The target is a bacterial monooxygenase: MSSHPAHLTVIARFKARPGKEAIVRRELTALVAPTRAEKGCLNYDLHVSTDDPAAFLFHENWESEADLERHLQSAHVQAWRERSCELLAEPGEITRWWQTG

The starting binder is a nanobody: QWQLVESGGGLVQAGGSLRLSCTASGFTVSSYSMGWYRQTAGNEREWVAFITHEGEPDYADSVKGRFTISRDNAKNTVYLQMNSLKPEDTAVYYCAARLRRRYGDIHWGQGTPVTVSS

A model of the two together, with the target as the first chain:
């Protein structure tokens, strides 16, 4: 019997280099439509920080860990990763969460 | 500190089988998505298979039905059973662990070469 919630919550965070904020926003926005079409994607929502215009966040929910892994291996994610090295101030961060409330 | 050590590669004739092993130290394989990639000279690494920490596997289309990923948690080891091998399966095979905190990052093994002759 599984004790896991039905969905896996993911937070992905990116910090643009000074002067790269608009480019990063455009590149991350380009991930939205193809990701929302993926099997097991329940939501995929891009945010910008109210305090820091260089700070971006995806709030995501996936039906399974396998769906997240397929997403991370997808062509659109790989293309973003390749471009991100010159655009981000630091490596992107991803965290995984179970809902408990 | 984290190490992934692959073994089981070698020379095999087309139609043959090999079983690759990947033993981890410094972390527990059952806590991560583990996978296998392969690379030929002058090309990018190509994803082959993964197994999630909960045990769900998936495969690239080019290997479905021929390759099986599995793990033995007691041995902290992940396997790739490769059947019905073809010359186009010739590559260096890498074990991989999906890093949890770095977006899209992978911790790589050193690789084990596989040659499939006709």
């Amino acid at each position: 019997m599984s004790s896991h919630p039905a969905h896996l919550t993911v937070i992905a965070r990116f910090k643009a280099r000074p002067g790269k904020e608009a480019i990063v926003r455009r590149e991350l926005t380009a991930l939205v439509a193809p990701t929302r079409a993926e099997k097991g994607c329940l939501n995929y929502d891009l945010h910008v920080s109210t305090d820091d215009p260089a700070a971006f966040l995806f709030h995501e929910n996936w039906e399974s860990e396998a769906d997240l892994e397929r997403h991370l291996q997808s062509a659109h994610v790989q293309a973003w990763r390749e471009r991100s090295c010159e655009l981000l101030a630091e490596p992107g961060e991803i965290t995984r969460w179970w809902q408990t409330g | 500190q984290w190490q992934l050590v692959e073994s089981g590669g070698g020379l095999v004739q087309a139609g043959g089988s090999l079983r690759l092993s990947c033993t981890a130290s410094g972390f527990t394989v059952s806590s991560y998505s583990m996978g296998w990639y392969r690379q030929t000279a002058g090309n990018e690494r190509e994803w082959v298979a993964f197994i999630t920490h909960e045990g769900e596997p998936d495969y690239a289309d080019s290997v479905k039905g021929r390759f099986t990923i599995s793990r033995d948690n007691a041995k902290n080891t992940v396997y790739l059973q490769m059947n019905s091998l073809k010359p186009e399966d010739t590559a260096v095979y890498y074990c991989a662990a999906r890093l949890r905190r770095r977006y899209g990052d992978i911790h790589w093994g050193q690789g084990t070469p596989v040659t499939v002759s006709s």

Residues are numbered sequentially along each chain, without an antibody numbering scheme. The site combines a helical stretch of the target, roughly Glu65 to Glu82, with neighbouring strands that carry Phe14, Ile94 and Arg96. The binder's CDR2 loop lies against the target's Glu65, Ala66, Glu69 and Arg70, while CDR3 reaches between the helices and strands.

All structures and outcomes here are computed predictions, and real binding may differ. Each trial edits the best design so far, called the incumbent.

## Trial 1: R100E

The R100E variant's predicted affinity sinks far below the incumbent's. Arg100, in CDR3, sits near the target's like-charged Arg96, so glutamate looks attractive. Yet Glu100 only grazes the target's Ile94, and the binder's Asp105 loses its salt bridge to target Arg81. The charge reversal may unsettle the loop.

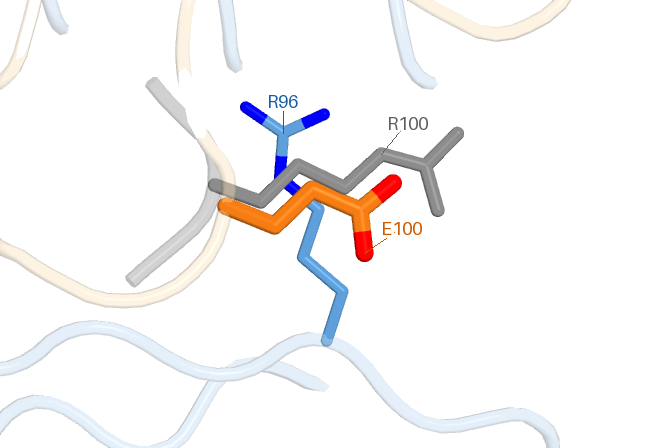
R100E beside target Arg96, with the old side chain gray, the new one orange and the target blue. These views use one predicted model apiece and draw its polar contacts as dashes; the discussion ignores those that don't recur across predictions.

## Trial 2: H53R

Per the model, H53R probably boosts affinity, and the edit is kept. His53, in CDR2, hydrogen-bonds to the target's Glu65. Arginine preserves the backbone hydrogen bond and forms a salt bridge with that glutamate, which presumably outweighs coming close to the target's Arg96.

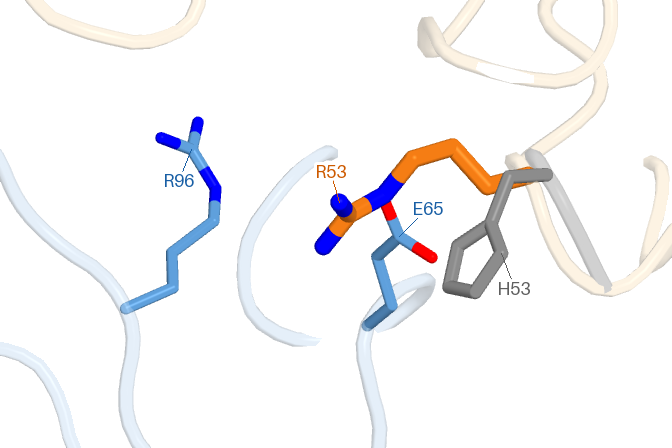
H53R with target Glu65 and Arg96.

## Trial 3: F50H

F50H is flagged for a large predicted loss of affinity. Phe50, in CDR2, rests against the target's Ala66 and Glu69. The variant cannot be placed reliably, so its contacts are unknown, but a smaller, more polar ring may cover this helix surface poorly.

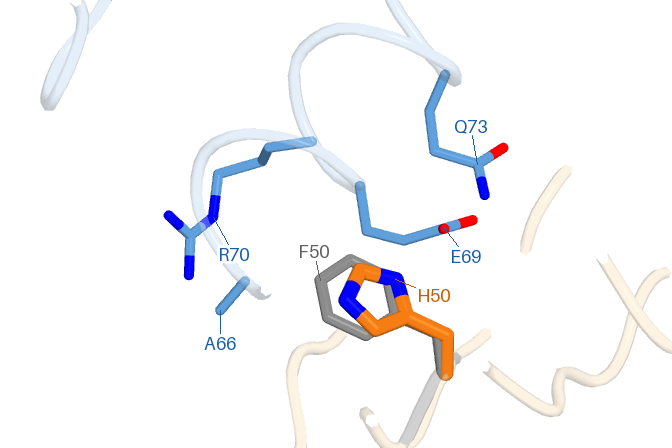
F50H laid onto the incumbent's pose, with target Ala66, Glu69, Arg70 and Gln73.

## Trial 4: R98Y

Predicted affinity for R98Y is severely compromised. Arg98, in CDR3, forms a salt bridge with the target's Glu69 and touches its Leu72. Tyrosine lies against target Glu69 and Gln73 but offers no charge, and the bridge from binder Asp105 to target Arg81 also goes. A new one from binder Arg100 to target Glu65 apparently cannot compensate.

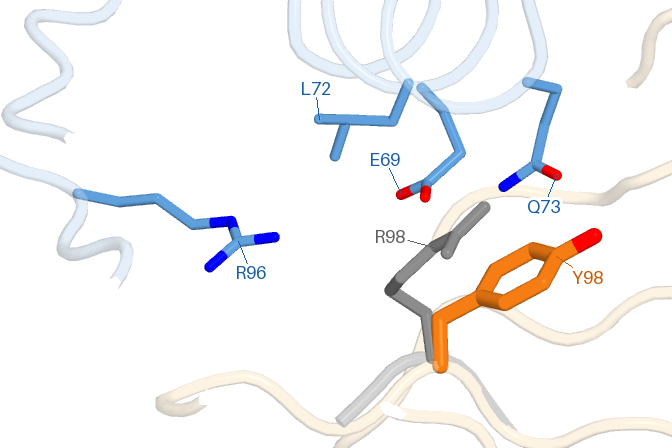
R98Y with target Glu69, Leu72, Gln73 and Arg96.

## Trial 5: F50T

When introduced into this binder, F50T is predicted to impair binding greatly. The ring that covers the target's Ala66 and Glu69 is gone, and no dependable bound arrangement emerges. Together with the histidine result, this suggests that the position needs a broad, nonpolar side chain.

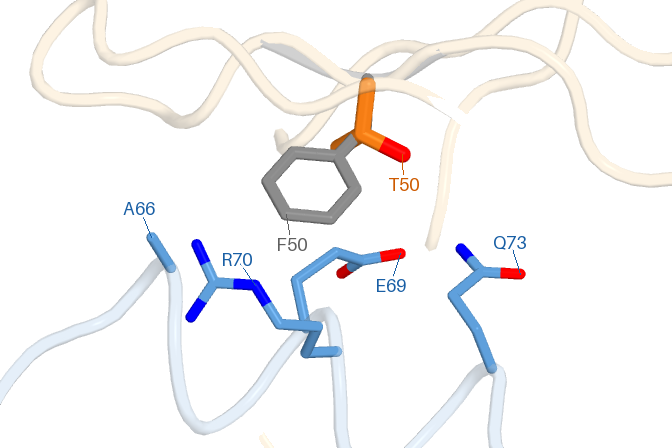
F50T laid onto the incumbent's pose, with target Ala66, Glu69, Arg70 and Gln73.

## Trial 6: L99D

Given L99D, the variant is expected to surpass the incumbent in binding, and the edit is carried forward with H53R. At this CDR3 position, leucine and aspartate alike have only marginal contact with the target's Arg96, so the contacts do not explain the gain. A negative charge might help balance the arginine-rich loop.

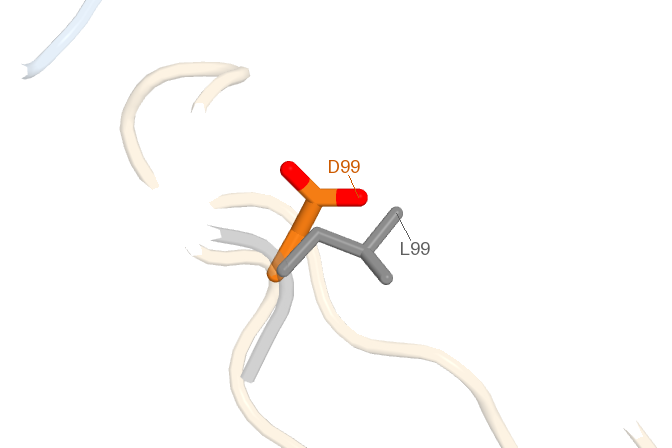
L99D, with no target residue near enough to draw.

## Trial 7: R98K

The R98K variant's computed affinity falls far below the incumbent's. Arg98 pairs with the target's Glu69 and leans on its Leu72, whereas the lysine variant has no trustworthy placement. Positive charge alone seems insufficient: arginine's longer reach and flat guanidinium group may matter too.

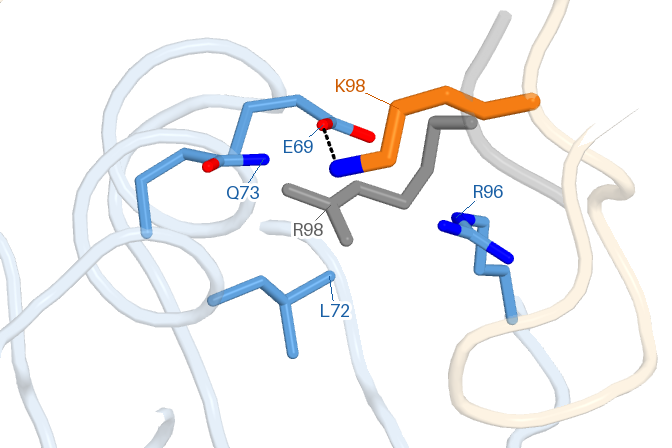
R98K with target Glu69, Leu72, Gln73 and Arg96.

## Trial 8: Y103F

Per the model, Y103F probably leaves affinity about the same, so tyrosine stays. Tyr103, in CDR3, fills a largely hydrophobic target pocket. Phenylalanine loses the target's Ala12, Leu72, Glu93 and Ile94, but retains its Phe14, Val77, Trp80 and Arg81, plus a backbone hydrogen bond to its Gly92. The hydroxyl appears dispensable.

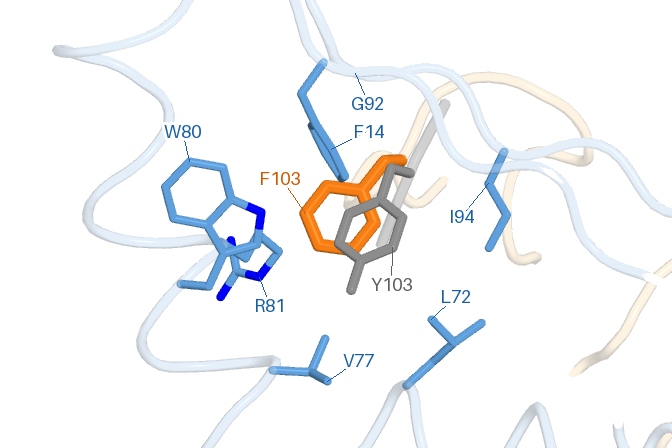
Y103F amid target Phe14, Leu72, Val77, Trp80 and Arg81.

## Trial 9: R100W

The prediction flags R100W for a large affinity loss. Arg100 has a backbone hydrogen bond with the target's Arg96. Tryptophan instead spreads over target Leu68, Leu72, Ile94 and Arg96, while the binder's Arg101 loses its backbone bond to Ile94. As with glutamate, neighbouring contacts suffer, hinting that arginine helps the loop sit properly.

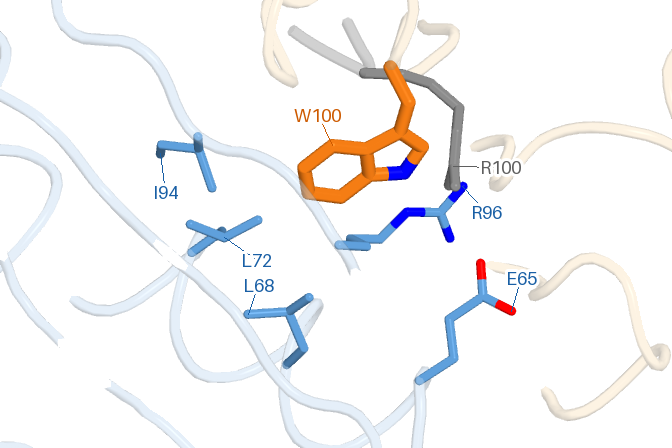
R100W with target Glu65, Leu68, Leu72, Ile94 and Arg96.

## Trial 10: G104Y

Modelled affinity for G104Y is heavily compromised. Gly104, in CDR3, hydrogen-bonds through its backbone to the target's Arg81. Tyrosine presses against that arginine and bonds to target Ser84, but the binder's Tyr103 loses touch with target Trp80 and Arg81. The added bulk probably disturbs its neighbour's fit.

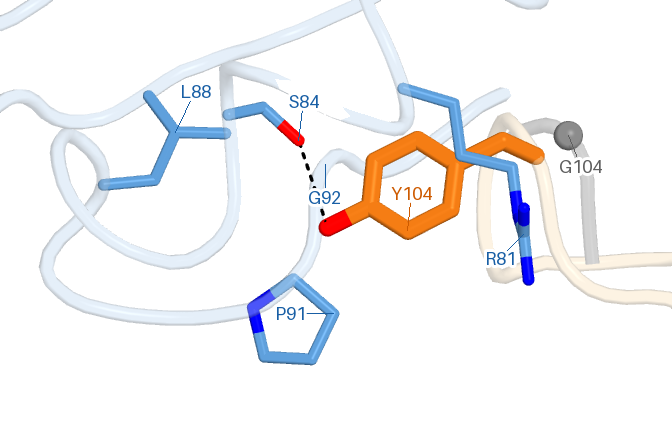
G104Y with target Arg81, Ser84, Leu88, Pro91 and Gly92.

## Trial 11: R101K

In this binder, R101K has little predicted effect on binding and is not kept. Both residues make the same backbone-to-backbone hydrogen bond from CDR3 to the target's Ile94. That bond involves no side-chain atoms, which likely explains the tolerance.

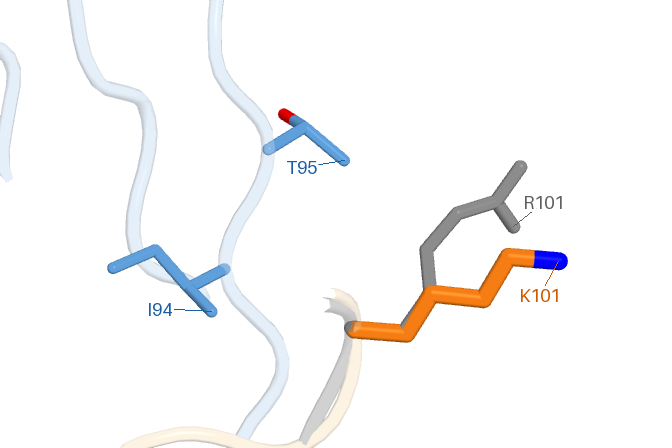
R101K with target Ile94 and Thr95.

## Trial 12: R98Y

Given R98Y, now alongside Asp99, the variant is expected to fall far short of the incumbent in binding. Tyrosine again trades the salt bridge to the target's Glu69 for simple contact with Glu69 and Gln73. A loss in both backgrounds strengthens the case that this bridge matters.

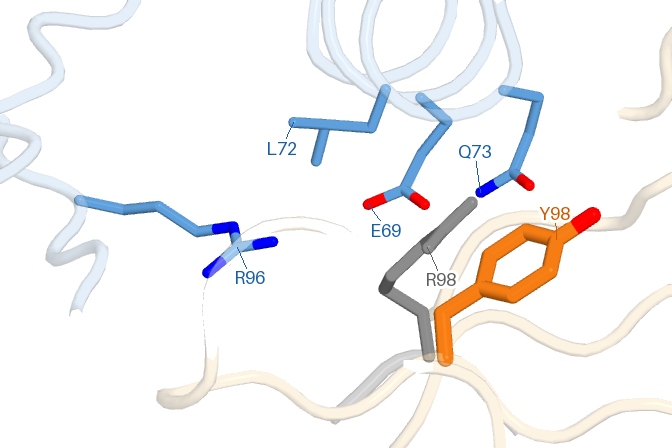
R98Y near target Glu69, Leu72, Gln73 and Arg96.

## Trial 13: E54S

The E54S variant's predicted affinity rises above the incumbent's, and the edit joins H53R and L99D. Glu54, in CDR2, holds a negative charge near the target's Glu65. Serine is neutral and scarcely reaches that residue, so relief of repulsion is the likely benefit. The binder's Tyr103 also gains a backbone hydrogen bond to target Arg81.

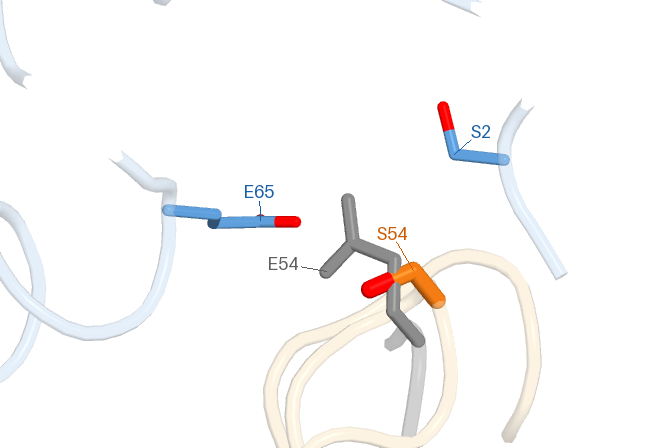
E54S with target Ser2 and Glu65.

## Trial 14: E56Y

Per the model, E56Y probably lowers affinity sharply. Glu56, in CDR2, rests on the target's Ala66, and the variant's position on the target is uncertain. That modest contact does not explain so large a loss, though the ring may simply lack room.

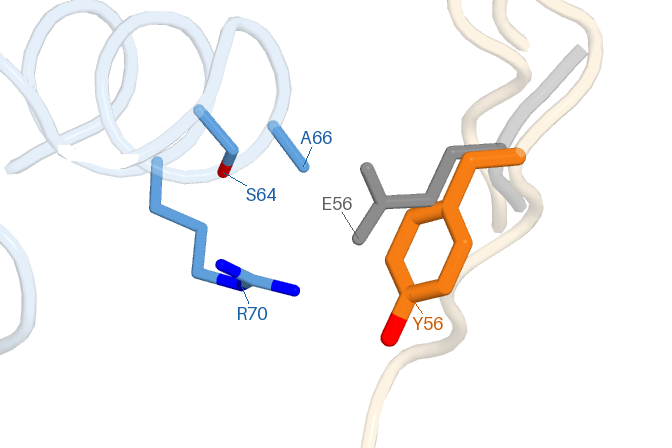
E56Y laid onto the incumbent's pose, with target Ser64, Ala66 and Arg70.

## Trial 15: R53Y

R53Y is flagged for a steep drop in predicted affinity. Tyrosine still touches the target's Glu65 and hydrogen-bonds to its Arg96, but arginine's salt bridge to Glu65 is lost. With histidine and tyrosine both ranking below arginine, a full positive charge seems to be what counts here.

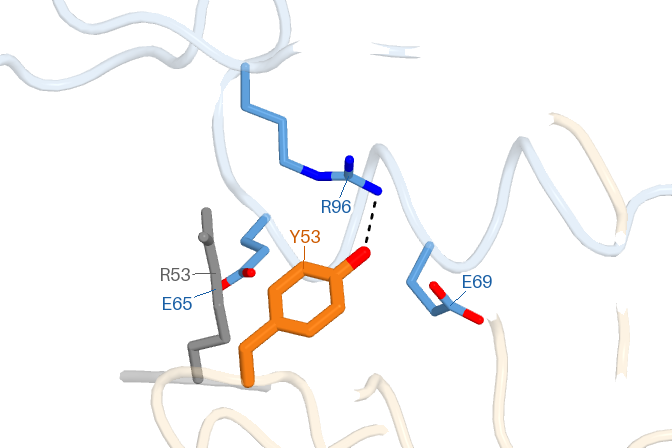
R53Y with target Glu65, Glu69 and Arg96.

## Trial 16: Y103W

Computed affinity for Y103W is essentially unaltered, and the incumbent stands. Tryptophan keeps most of the pocket contacts and the backbone bond to the target's Gly92, giving up contact with target Ala12 and a hydrogen bond to target Arg81. The pocket appears to accept aromatic rings of different sizes.

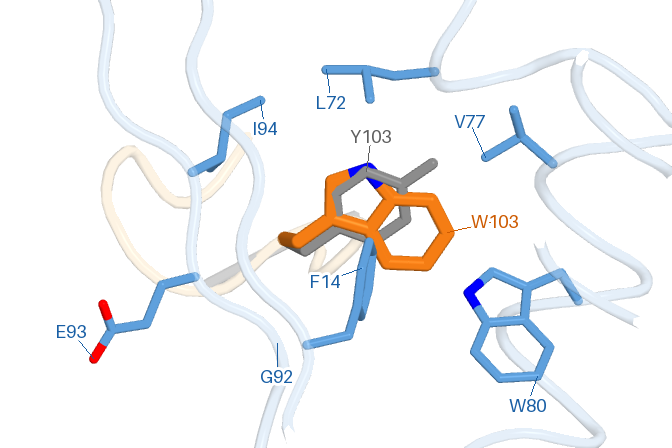
Y103W amid target Phe14, Leu72, Val77, Trp80 and Ile94.

## The resulting design

The best design carries H53R, E54S and L99D, and is predicted to bind far better than the start: QWQLVESGGGLVQAGGSLRLSCTASGFTVSSYSMGWYRQTAGNEREWVAFITRSGEPDYADSVKGRFTISRDNAKNTVYLQMNSLKPEDTAVYYCAARDRRRYGDIHWGQGTPVTVSS

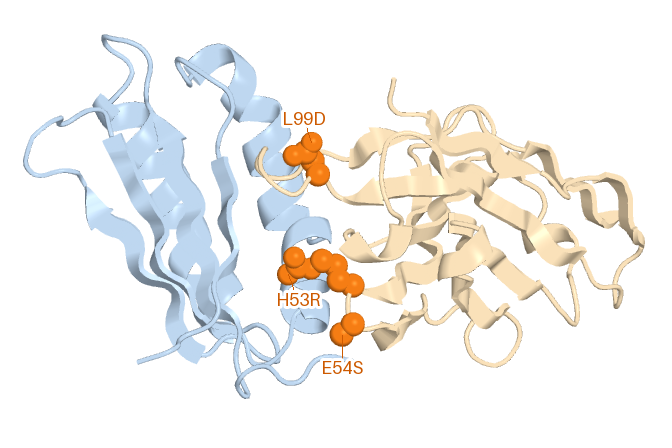
The final complex, with the target pale blue, the binder pale orange and the side chains from H53R, E54S and L99D as orange spheres.

In the binder's CDR2, the predictions favor arginine at 53 to pair with the target's Glu65, a small neutral residue at 54, and phenylalanine at 50 against the helix. In CDR3, they favor arginine at 98 for the target's Glu69 and an aromatic ring at 103 for the pocket around target Phe14, Val77 and Trp80. They also prefer aspartate to leucine at 99, for unclear reasons, and keeping Arg100 and Gly104. Position 101 works through its backbone and accepts lysine as well as arginine.

The predictions argue against smaller polar residues at 50, tyrosine at 53, 56 or 104, an acid at 54, lysine or tyrosine at 98, and glutamate or tryptophan at 100. Overall, they favor matching the target's acidic helix with arginines and avoiding bulk that adds contacts at the expense of existing ones.